The target is the sulfur carrier protein ThiS from Bacillota.

Target sequence: MQVIVNGRLIDVPTGITVDGLLMQLNLAEERVAVEHNQQVLDRGAFAQTVLVEGDVLEVVRFVGGG

Starting nanobody, numbered sequentially: EVQLVESGGGLVQPGGSLRLSCAASDYTASFYAMGWYRQAPGKGREFVAAILDNGVTLYADSVKGRFTISRDNSKNTVYLQMNSLRAEDTAVYYCAARLYDETYRLYWGQGTQVTVSS

Computed backbone of the complex, before any changes:
Amino acid sequence: MQVIVNGRLIDVPTGITVDGLLMQLNLAEERVAVEHNQQVLDRGAFAQTVLVEGDVLEVVRFVGGG
Amino acid sequence: EVQLVESGGGLVQPGGSLRLSCAASDYTASFYAMGWYRQAPGKGREFVAAILDNGVTLYADSVKGRFTISRDNSKNTVYLQMNSLRAEDTAVYYCAARLYDETYRLYWGQGTQVTVSS
Repeated sequence: MQVIVNGRLIDVPTGITVDGLLMQLNLAEERVAVEHNQQVLDRGAFAQTVLVEGDVLEVVRFVGGG
Repeated sequence: EVQLVESGGGLVQPGGSLRLSCAASDYTASFYAMGWYRQAPGKGREFVAAILDNGVTLYADSVKGRFTISRDNSKNTVYLQMNSLRAEDTAVYYCAARLYDETYRLYWGQGTQVTVSS
């Protein structure tokens, strides 16, 4: 299936979670903010939020380690 | 504390196969994901493969179709079957794990060397 991350189409397995996406993108250890379909997603929900075809994510790295 | 122990690395000819294993020492930990990263000399650590608690498998594009990740029923051990190996697969392979309670970090093994050379 395809999702949009920061405006780019990315092929991902059906059933992937937000946290799984971050692992695939080499962002698993980065401090990031995630919007999922224009909603800010709490870090605690990354592992439980299953993506579907056409989902839109914005992933922003925090500056300054905060 | 979670400790991850890799095994199965070595020297292999191009086109060959290796099977890596990674076992967790803390059986009480709840792992959301276990997987593999690799680091070639002079390069950053890159994602290779992972298996999620729900059974979903993830692969980097560079290894898709050649590598297969699996886990045992306890989810404490993950395997990476590497087929059709190429020189560019040469790297230190690190086991990584994610706990449900700590979404900001990965737990890392000490690494196992895989060398693909004729």

All structures here are predictions, and each verdict on binding was computed from their interfaces rather than measured.

The first mutant was L52A/L58Y/L106F. In the nanobody's CDR2, Leu52 grazed the target's Thr17 and Leu58 lay against its Pro13, Ile16 and Gly20, while Leu106 in CDR3 covered target Ala28 and Glu29. The combination was computed to be unfavorable. Phe106 added target Met23, but Ala52 touched nothing steadily, Tyr58 lost Pro13, and the binder's Asn54 and Val56 gave up contacts too. A loosened CDR2 may have outweighed the gain.

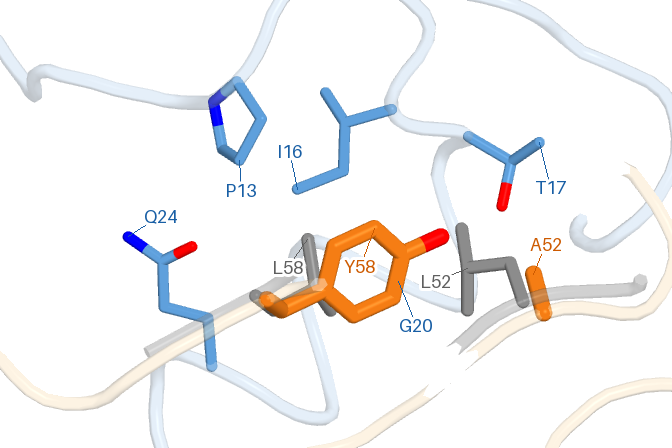
L58Y and L52A near target Pro13, Ile16, Thr17 and Gly20, with old side chains gray, new ones orange and target residues blue. The close-ups each come from a single predicted structure, whose polar contacts are dashed; a bond that most other predictions lack is treated as absent in the text.

D101G/T103P/Y104G changed CDR3, where Asp101 and Thr103 had no steady partner and Tyr104 leaned on the target's Arg43. It was predicted to be tolerated, without gain, so the starting design stayed. Pro103 and Gly104 only brushed Arg43, suggesting that the tyrosine ring was dispensable.

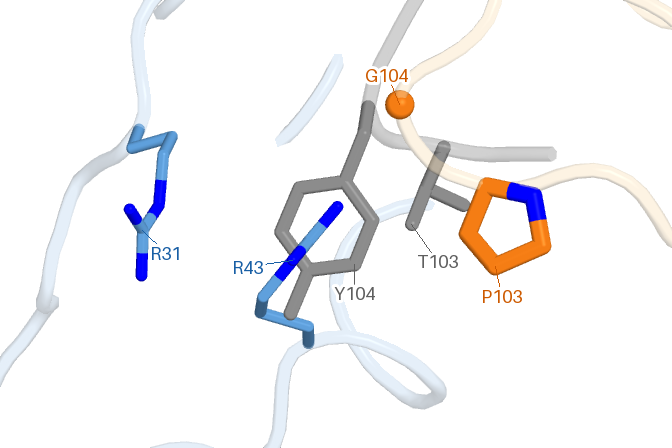
Y104G and T103P with target Arg31 and Arg43.

Next came T57I/L58I, replacing a threonine that skimmed target Pro13 and the leucine over Pro13, Ile16 and Gly20. This mutant outperformed the start in silico and became the running best. Ile57 still only skimmed Pro13, whereas Ile58 traded it for target Gln24 and the binder's Val56 gained Ile16. A side chain branching close to the backbone may fit this patch better, though neither mutation was tested alone.

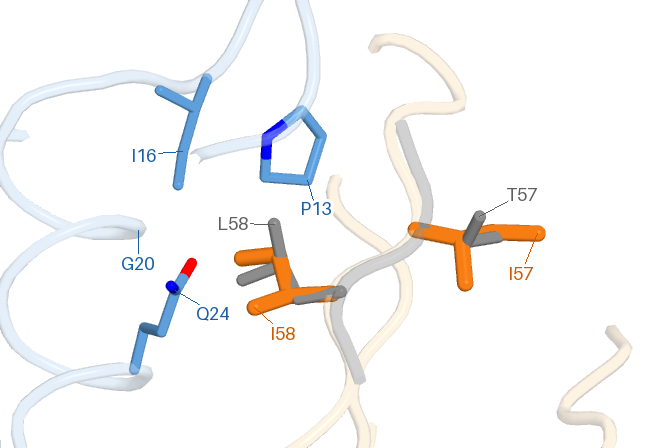
L58I and T57I beside target Pro13, Ile16, Gly20 and Gln24.

Y32F/L52F/R98K altered all three CDRs. Tyr32 had rested on the target's Asp19 and Ala47, Leu52 on its Met23, and Arg98 had formed a salt bridge with Asp19. The set was predicted to be severely damaging. No reliable binding arrangement emerged, so the cause is uncertain: the missing hydroxyl, the bulkier residue 52 or lysine's more limited hydrogen bonding could each matter.

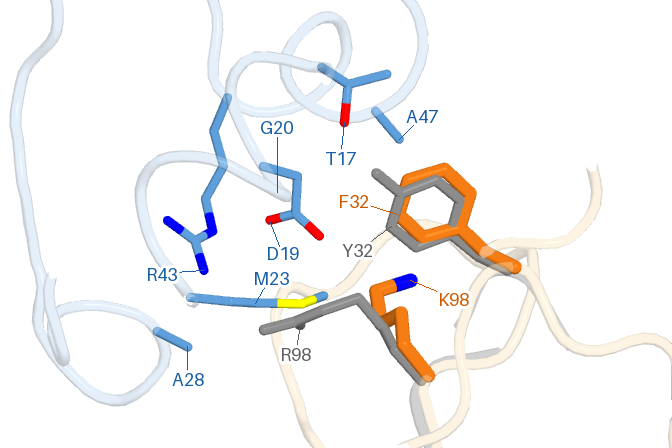
Y32F and R98K laid onto the earlier pose, near target Asp19, Met23 and Ala47.

In V56I/I58M, the outgoing valine touched target Pro13, Gly15 and Ile16, and the isoleucine touched Ile16, Gly20 and Gln24. The mutant underperformed the running best in silico. Ile56 lost Ile16, Met58 swapped Gln24 for Pro13, and the binder's Asn54 lost its hydrogen bond to the target's Gly15 backbone. Larger or longer side chains may have unseated CDR2.

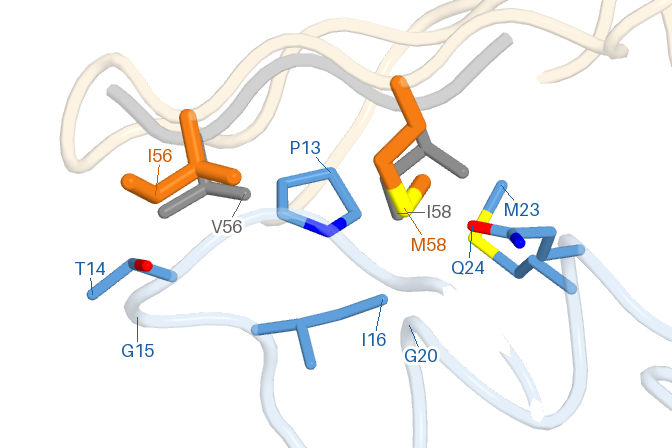
I58M and V56I against target Pro13, Gly15, Ile16 and Gln24.

V56I/I57L/I58L changed those same two residues plus Ile57, which lay at the edge of target Pro13. It was predicted to be harmful. Again residue 56 lost target Ile16 and residue 58 moved from Gln24 to Pro13, while Leu57 stayed peripheral. The repeated pattern suggests that valine and isoleucine fit this surface particularly well together.

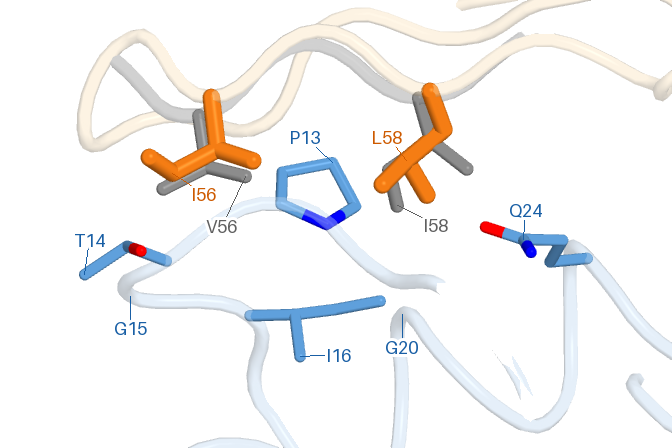
I58L and V56I with target Pro13, Gly15, Ile16 and Gln24.

Back in CDR3, T103P/L106S replaced a threonine with no steady contact and a leucine that now only grazed target Ala28 and Glu29. The pair was predicted to be advantageous and was carried forward. Ser106 hydrogen-bonded to Glu29, whose salt bridge switched from the binder's Arg45 to its Arg98. A small hydroxyl probably suits that carboxylate better than a hydrocarbon does. Pro103 had no steady partner but might stiffen the loop.

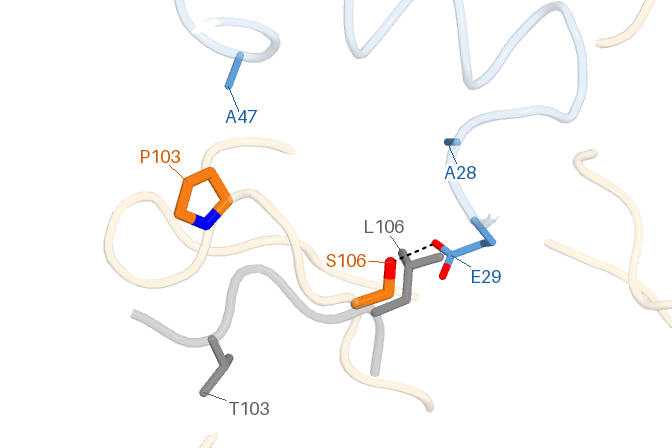
L106S and T103P with target Ala28, Glu29 and Ala47.

V56I/I58D revisited the CDR2 pair covering target Pro13, Gly15, Ile16, Gly20 and Gln24. The result was computed to be strongly unfavorable, and the complex could not be modelled with confidence. V56I had appeared in milder setbacks, so aspartate is the likelier cause: burying a charge against a largely nonpolar patch is costly.

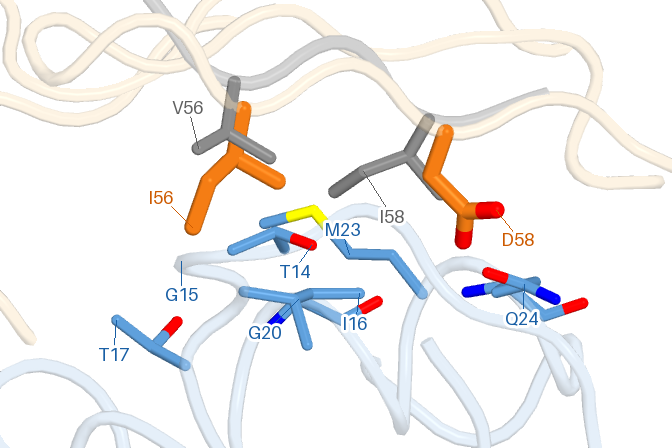
I58D and V56I laid onto the earlier pose, near target Gly15, Ile16, Gly20 and Gln24.

F31I/I58T changed a CDR1 phenylalanine without a steady partner and the isoleucine on target Ile16, Gly20 and Gln24. It was predicted to be harmless but no better, and was not kept. Ile31 made no lasting contact, while Thr58 touched Pro13 and Ile16 and hydrogen-bonded to Gln24. Threonine keeps isoleucine's branching, and its hydroxyl may offset the lost nonpolar surface.

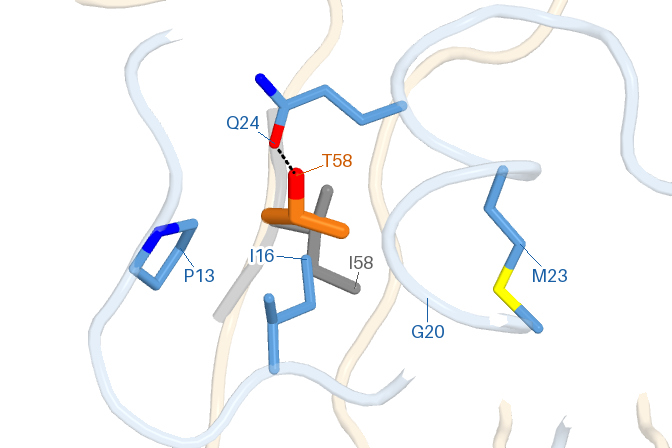
I58T among target Pro13, Ile16, Gly20 and Gln24.

I58T/Y100W/Y104G combined that same Ile58 substitution with changes to Tyr100, which had no steady contact, and Tyr104, which lay on target Arg43. In silico it roughly matched the running best, which stayed in place. Thr58 again bonded to target Gln24, Trp100 reached the helical Ala47 and Gln48, and Gly104 let go of Arg43. Gains and losses may have cancelled.

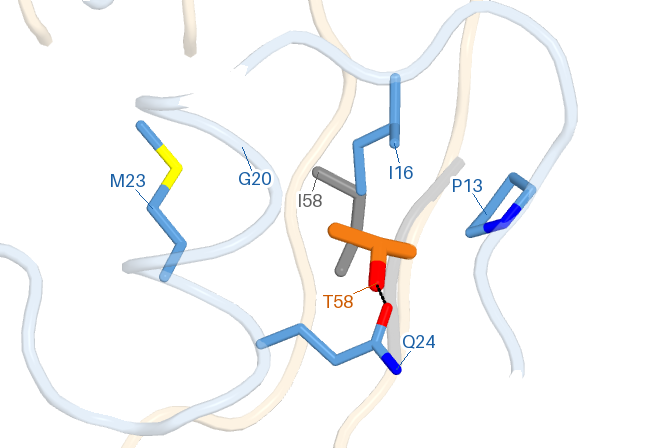
I58T beside target Pro13, Ile16 and Gln24.

With Y32R/Y104N, the binder gave up one tyrosine that hydrogen-bonded to target Asp19 and touched Ala47, and another that rested on Arg43. This was predicted to be very harmful. Arg32 kept Ala47 but did not engage Asp19, and Asn104 still touched Arg43. Since position 104 had accepted even glycine, losing Tyr32 is the more plausible explanation.

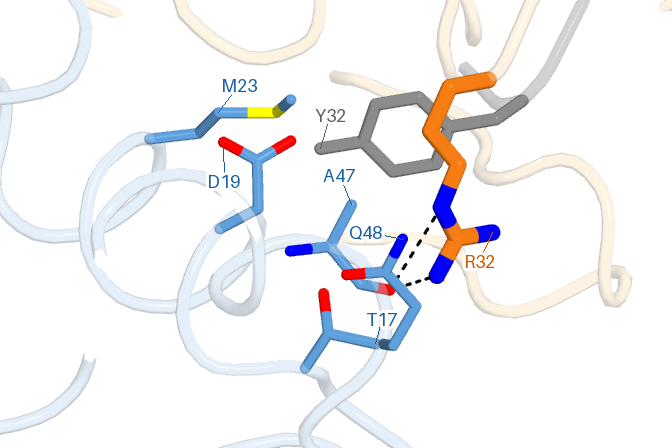
Y32R near target Thr17, Asp19 and Ala47.

Y104E/S106V replaced the tyrosine on target Arg43 and the serine bonded to target Glu29. The mutant underperformed in silico. Glu104 did form a salt bridge with Arg43, but Val106 had no steady contact, and Glu29 went back from the binder's Arg98 to Arg45. The new, probably exposed ion pair apparently could not repay the disruption around Glu29.

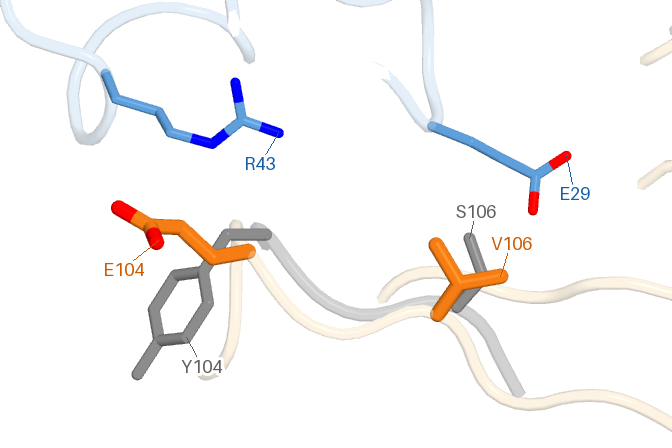
Y104E and S106V with target Arg43 and Glu29.

N54A/S106N changed two hydrogen-bonding residues, Asn54 facing the target's Gly15 backbone and Ser106 facing its Glu29. The prediction was highly unfavorable. Ala54 had no steady partner, Asn106 only brushed Glu29, and the binder's Val56 slipped off target Ile16. Both hydrogen bonds vanished together, so the cost cannot be divided between them.

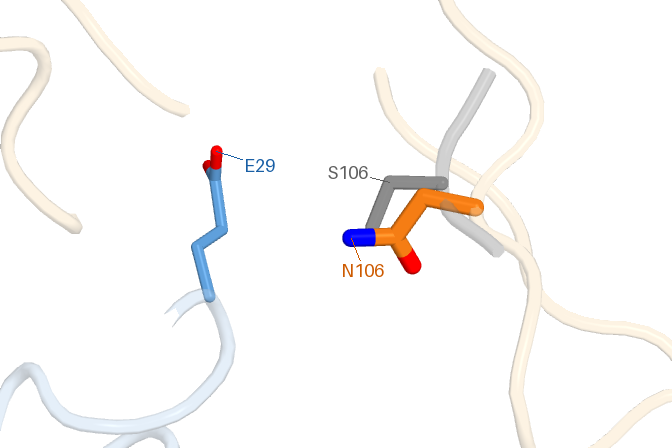
S106N next to target Glu29.

In A29S/Y100W/Y104G, neither Ala29 in CDR1 nor Tyr100 had been touching the target steadily, while Tyr104 sat on its Arg43. The mutant was predicted to be helpful and became the running best. Trp100 settled on target Ala47 and Gln48, and Ser29 and Gly104 made no lasting contact. The broad indole ring is the likeliest contributor. The same CDR3 pair had only broken even alongside I58T, hinting at a cost from threonine or a benefit from Ser29.

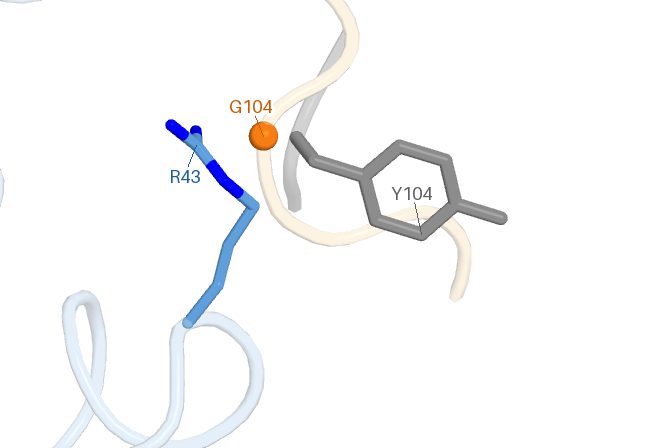
Y104G beside target Arg43.

I57D/I58T replaced the isoleucine skimming target Pro13 and its neighbor on Ile16, Gly20 and Gln24. It was computed to be unfavorable. Thr58 made its usual bond to Gln24 and Asp57 stayed marginal, while the binder's Arg98 lost its bond to the target's Ala28 backbone. That loss had also occurred in a neutral mutant, so the contacts do not settle the cause.

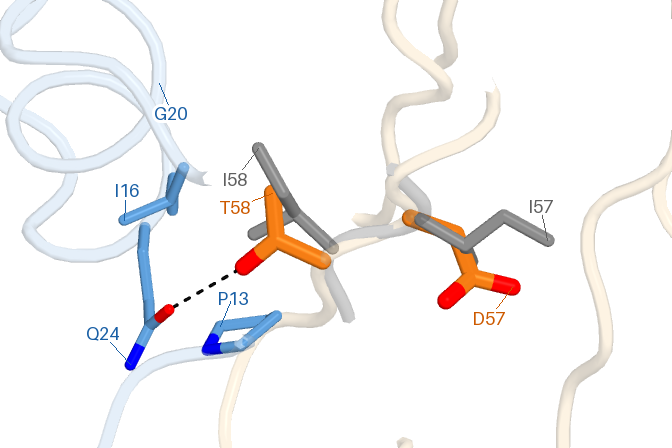
I58T and I57D with target Pro13, Ile16, Gly20 and Gln24.

F31I/D101G changed a CDR1 and a CDR3 residue, neither in steady contact with the target. It outperformed the running best in silico and took its place. The new residues had no steady partners either, though the binder's framework Tyr37 now touched target Glu29. The benefit was presumably indirect, perhaps through loop shape.

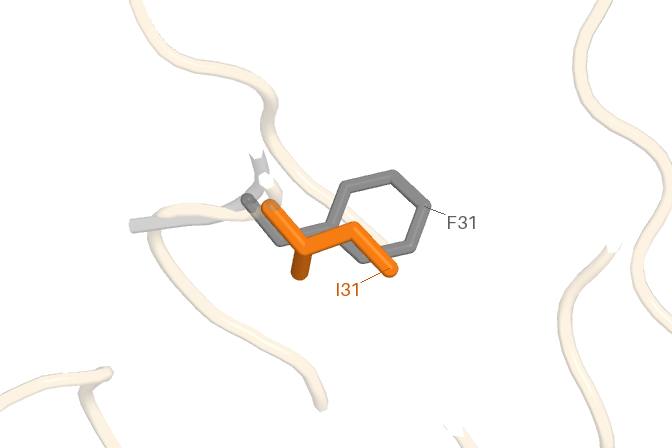
F31I, with no target residue close enough to be drawn.

I58L/S106L restored two original leucines, displacing the isoleucine on target Ile16, Gly20 and Gln24 and the serine bonded to Glu29. The reversion was predicted to be damaging. Leu58 exchanged Gln24 for Pro13 and Met23, and Leu106 covered Ala28 and Glu29, but the binder's Arg98 lost its Glu29 salt bridge. Extra nonpolar contact seemingly could not replace those polar links.

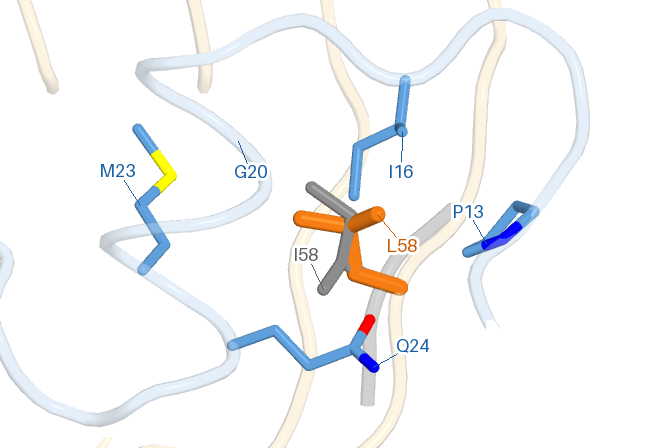
I58L among target Pro13, Ile16, Gly20, Met23 and Gln24.

Y32W/R98Q replaced Tyr32, which bonded to target Thr17 and rested on Asp19 and Ala47, and Arg98, which bridged Asp19 and Glu29 and bonded to the Ala28 backbone. The mutant underperformed drastically in silico, yielding no trustworthy model of the complex. Glutamine cannot form salt bridges and tryptophan may crowd the site, but either explanation is tentative.

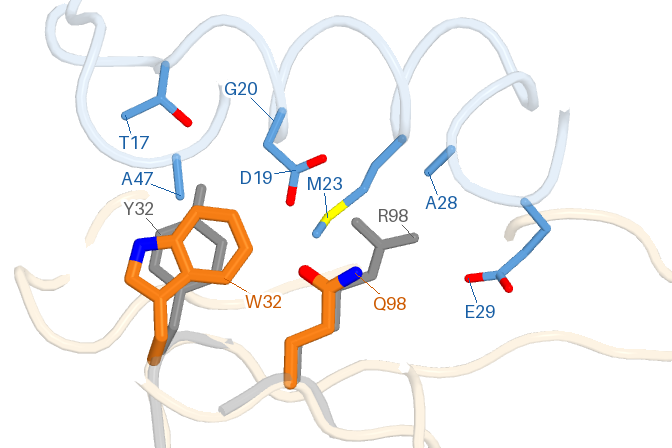
Y32W and R98Q laid onto the earlier pose, near target Thr17, Asp19, Glu29 and Ala47.

Y32R/V56L changed that same tyrosine and the valine on target Pro13, Gly15 and Ile16. It was predicted to be harmful. Arg32 bonded to Thr17 and the Ala47 backbone and formed a salt bridge with Asp19, but the binder's Arg98 lost its own bridge to Asp19, and Leu56 lost Gly15. The two arginines may have competed for one carboxylate.

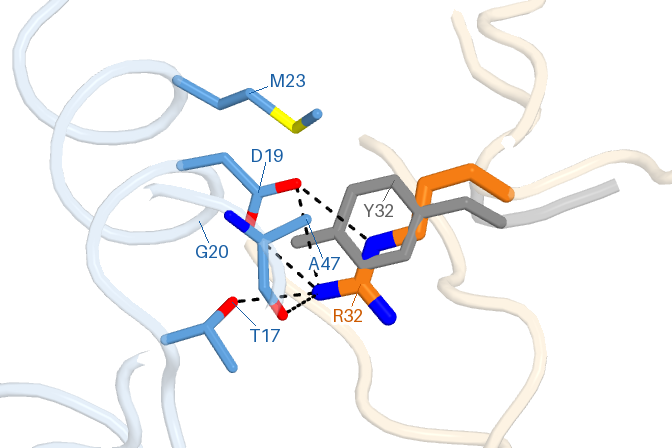
Y32R with target Thr17, Asp19 and Ala47.

The best design overall carried A29S/F31I/T57I/L58I/Y100W/D101G/T103P/Y104G/L106S. It far outperformed the start in silico, with a confidently predicted interface.

Final sequence: EVQLVESGGGLVQPGGSLRLSCAASDYTSSIYAMGWYRQAPGKGREFVAAILDNGVIIYADSVKGRFTISRDNSKNTVYLQMNSLRAEDTAVYYCAARLWGEPGRSYWGQGTQVTVSS

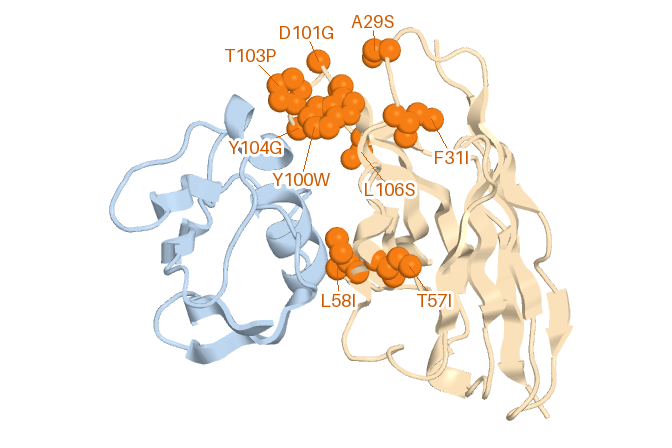
The final complex, with the target pale blue, the binder pale orange and side chains that differ from the start as orange spheres.

Against this target, the predictions favor a binder that serves the acidic Asp19 and Glu29 with arginine at 98, supported by a small hydrogen-bonding serine at 106. They favor tyrosine at 32, against target Thr17, Asp19 and Ala47. Every mutant that changed position 32 or 98 fared worse, although always with other mutations present.

The target's Pro13, Gly15, Ile16, Gly20 and Gln24 are best covered by compact, branched side chains, valine at 56 and isoleucine at 58. The binder's Leu52 and framework Phe47 cover target Met23, with Phe47 also making a backbone hydrogen bond to Asn26, while Tyr37 and Trp108 flank target Glu29. A large aromatic at 100 appears useful against target Ala47 and Gln48, whereas position 104 needs no side chain.

The predictions argue against charge or extra bulk at 58, larger residues at 56, hydrophobic residues at 106 and arginine at 32. New contacts, even salt bridges, were not favored when Arg98 lost a partner in the same mutant.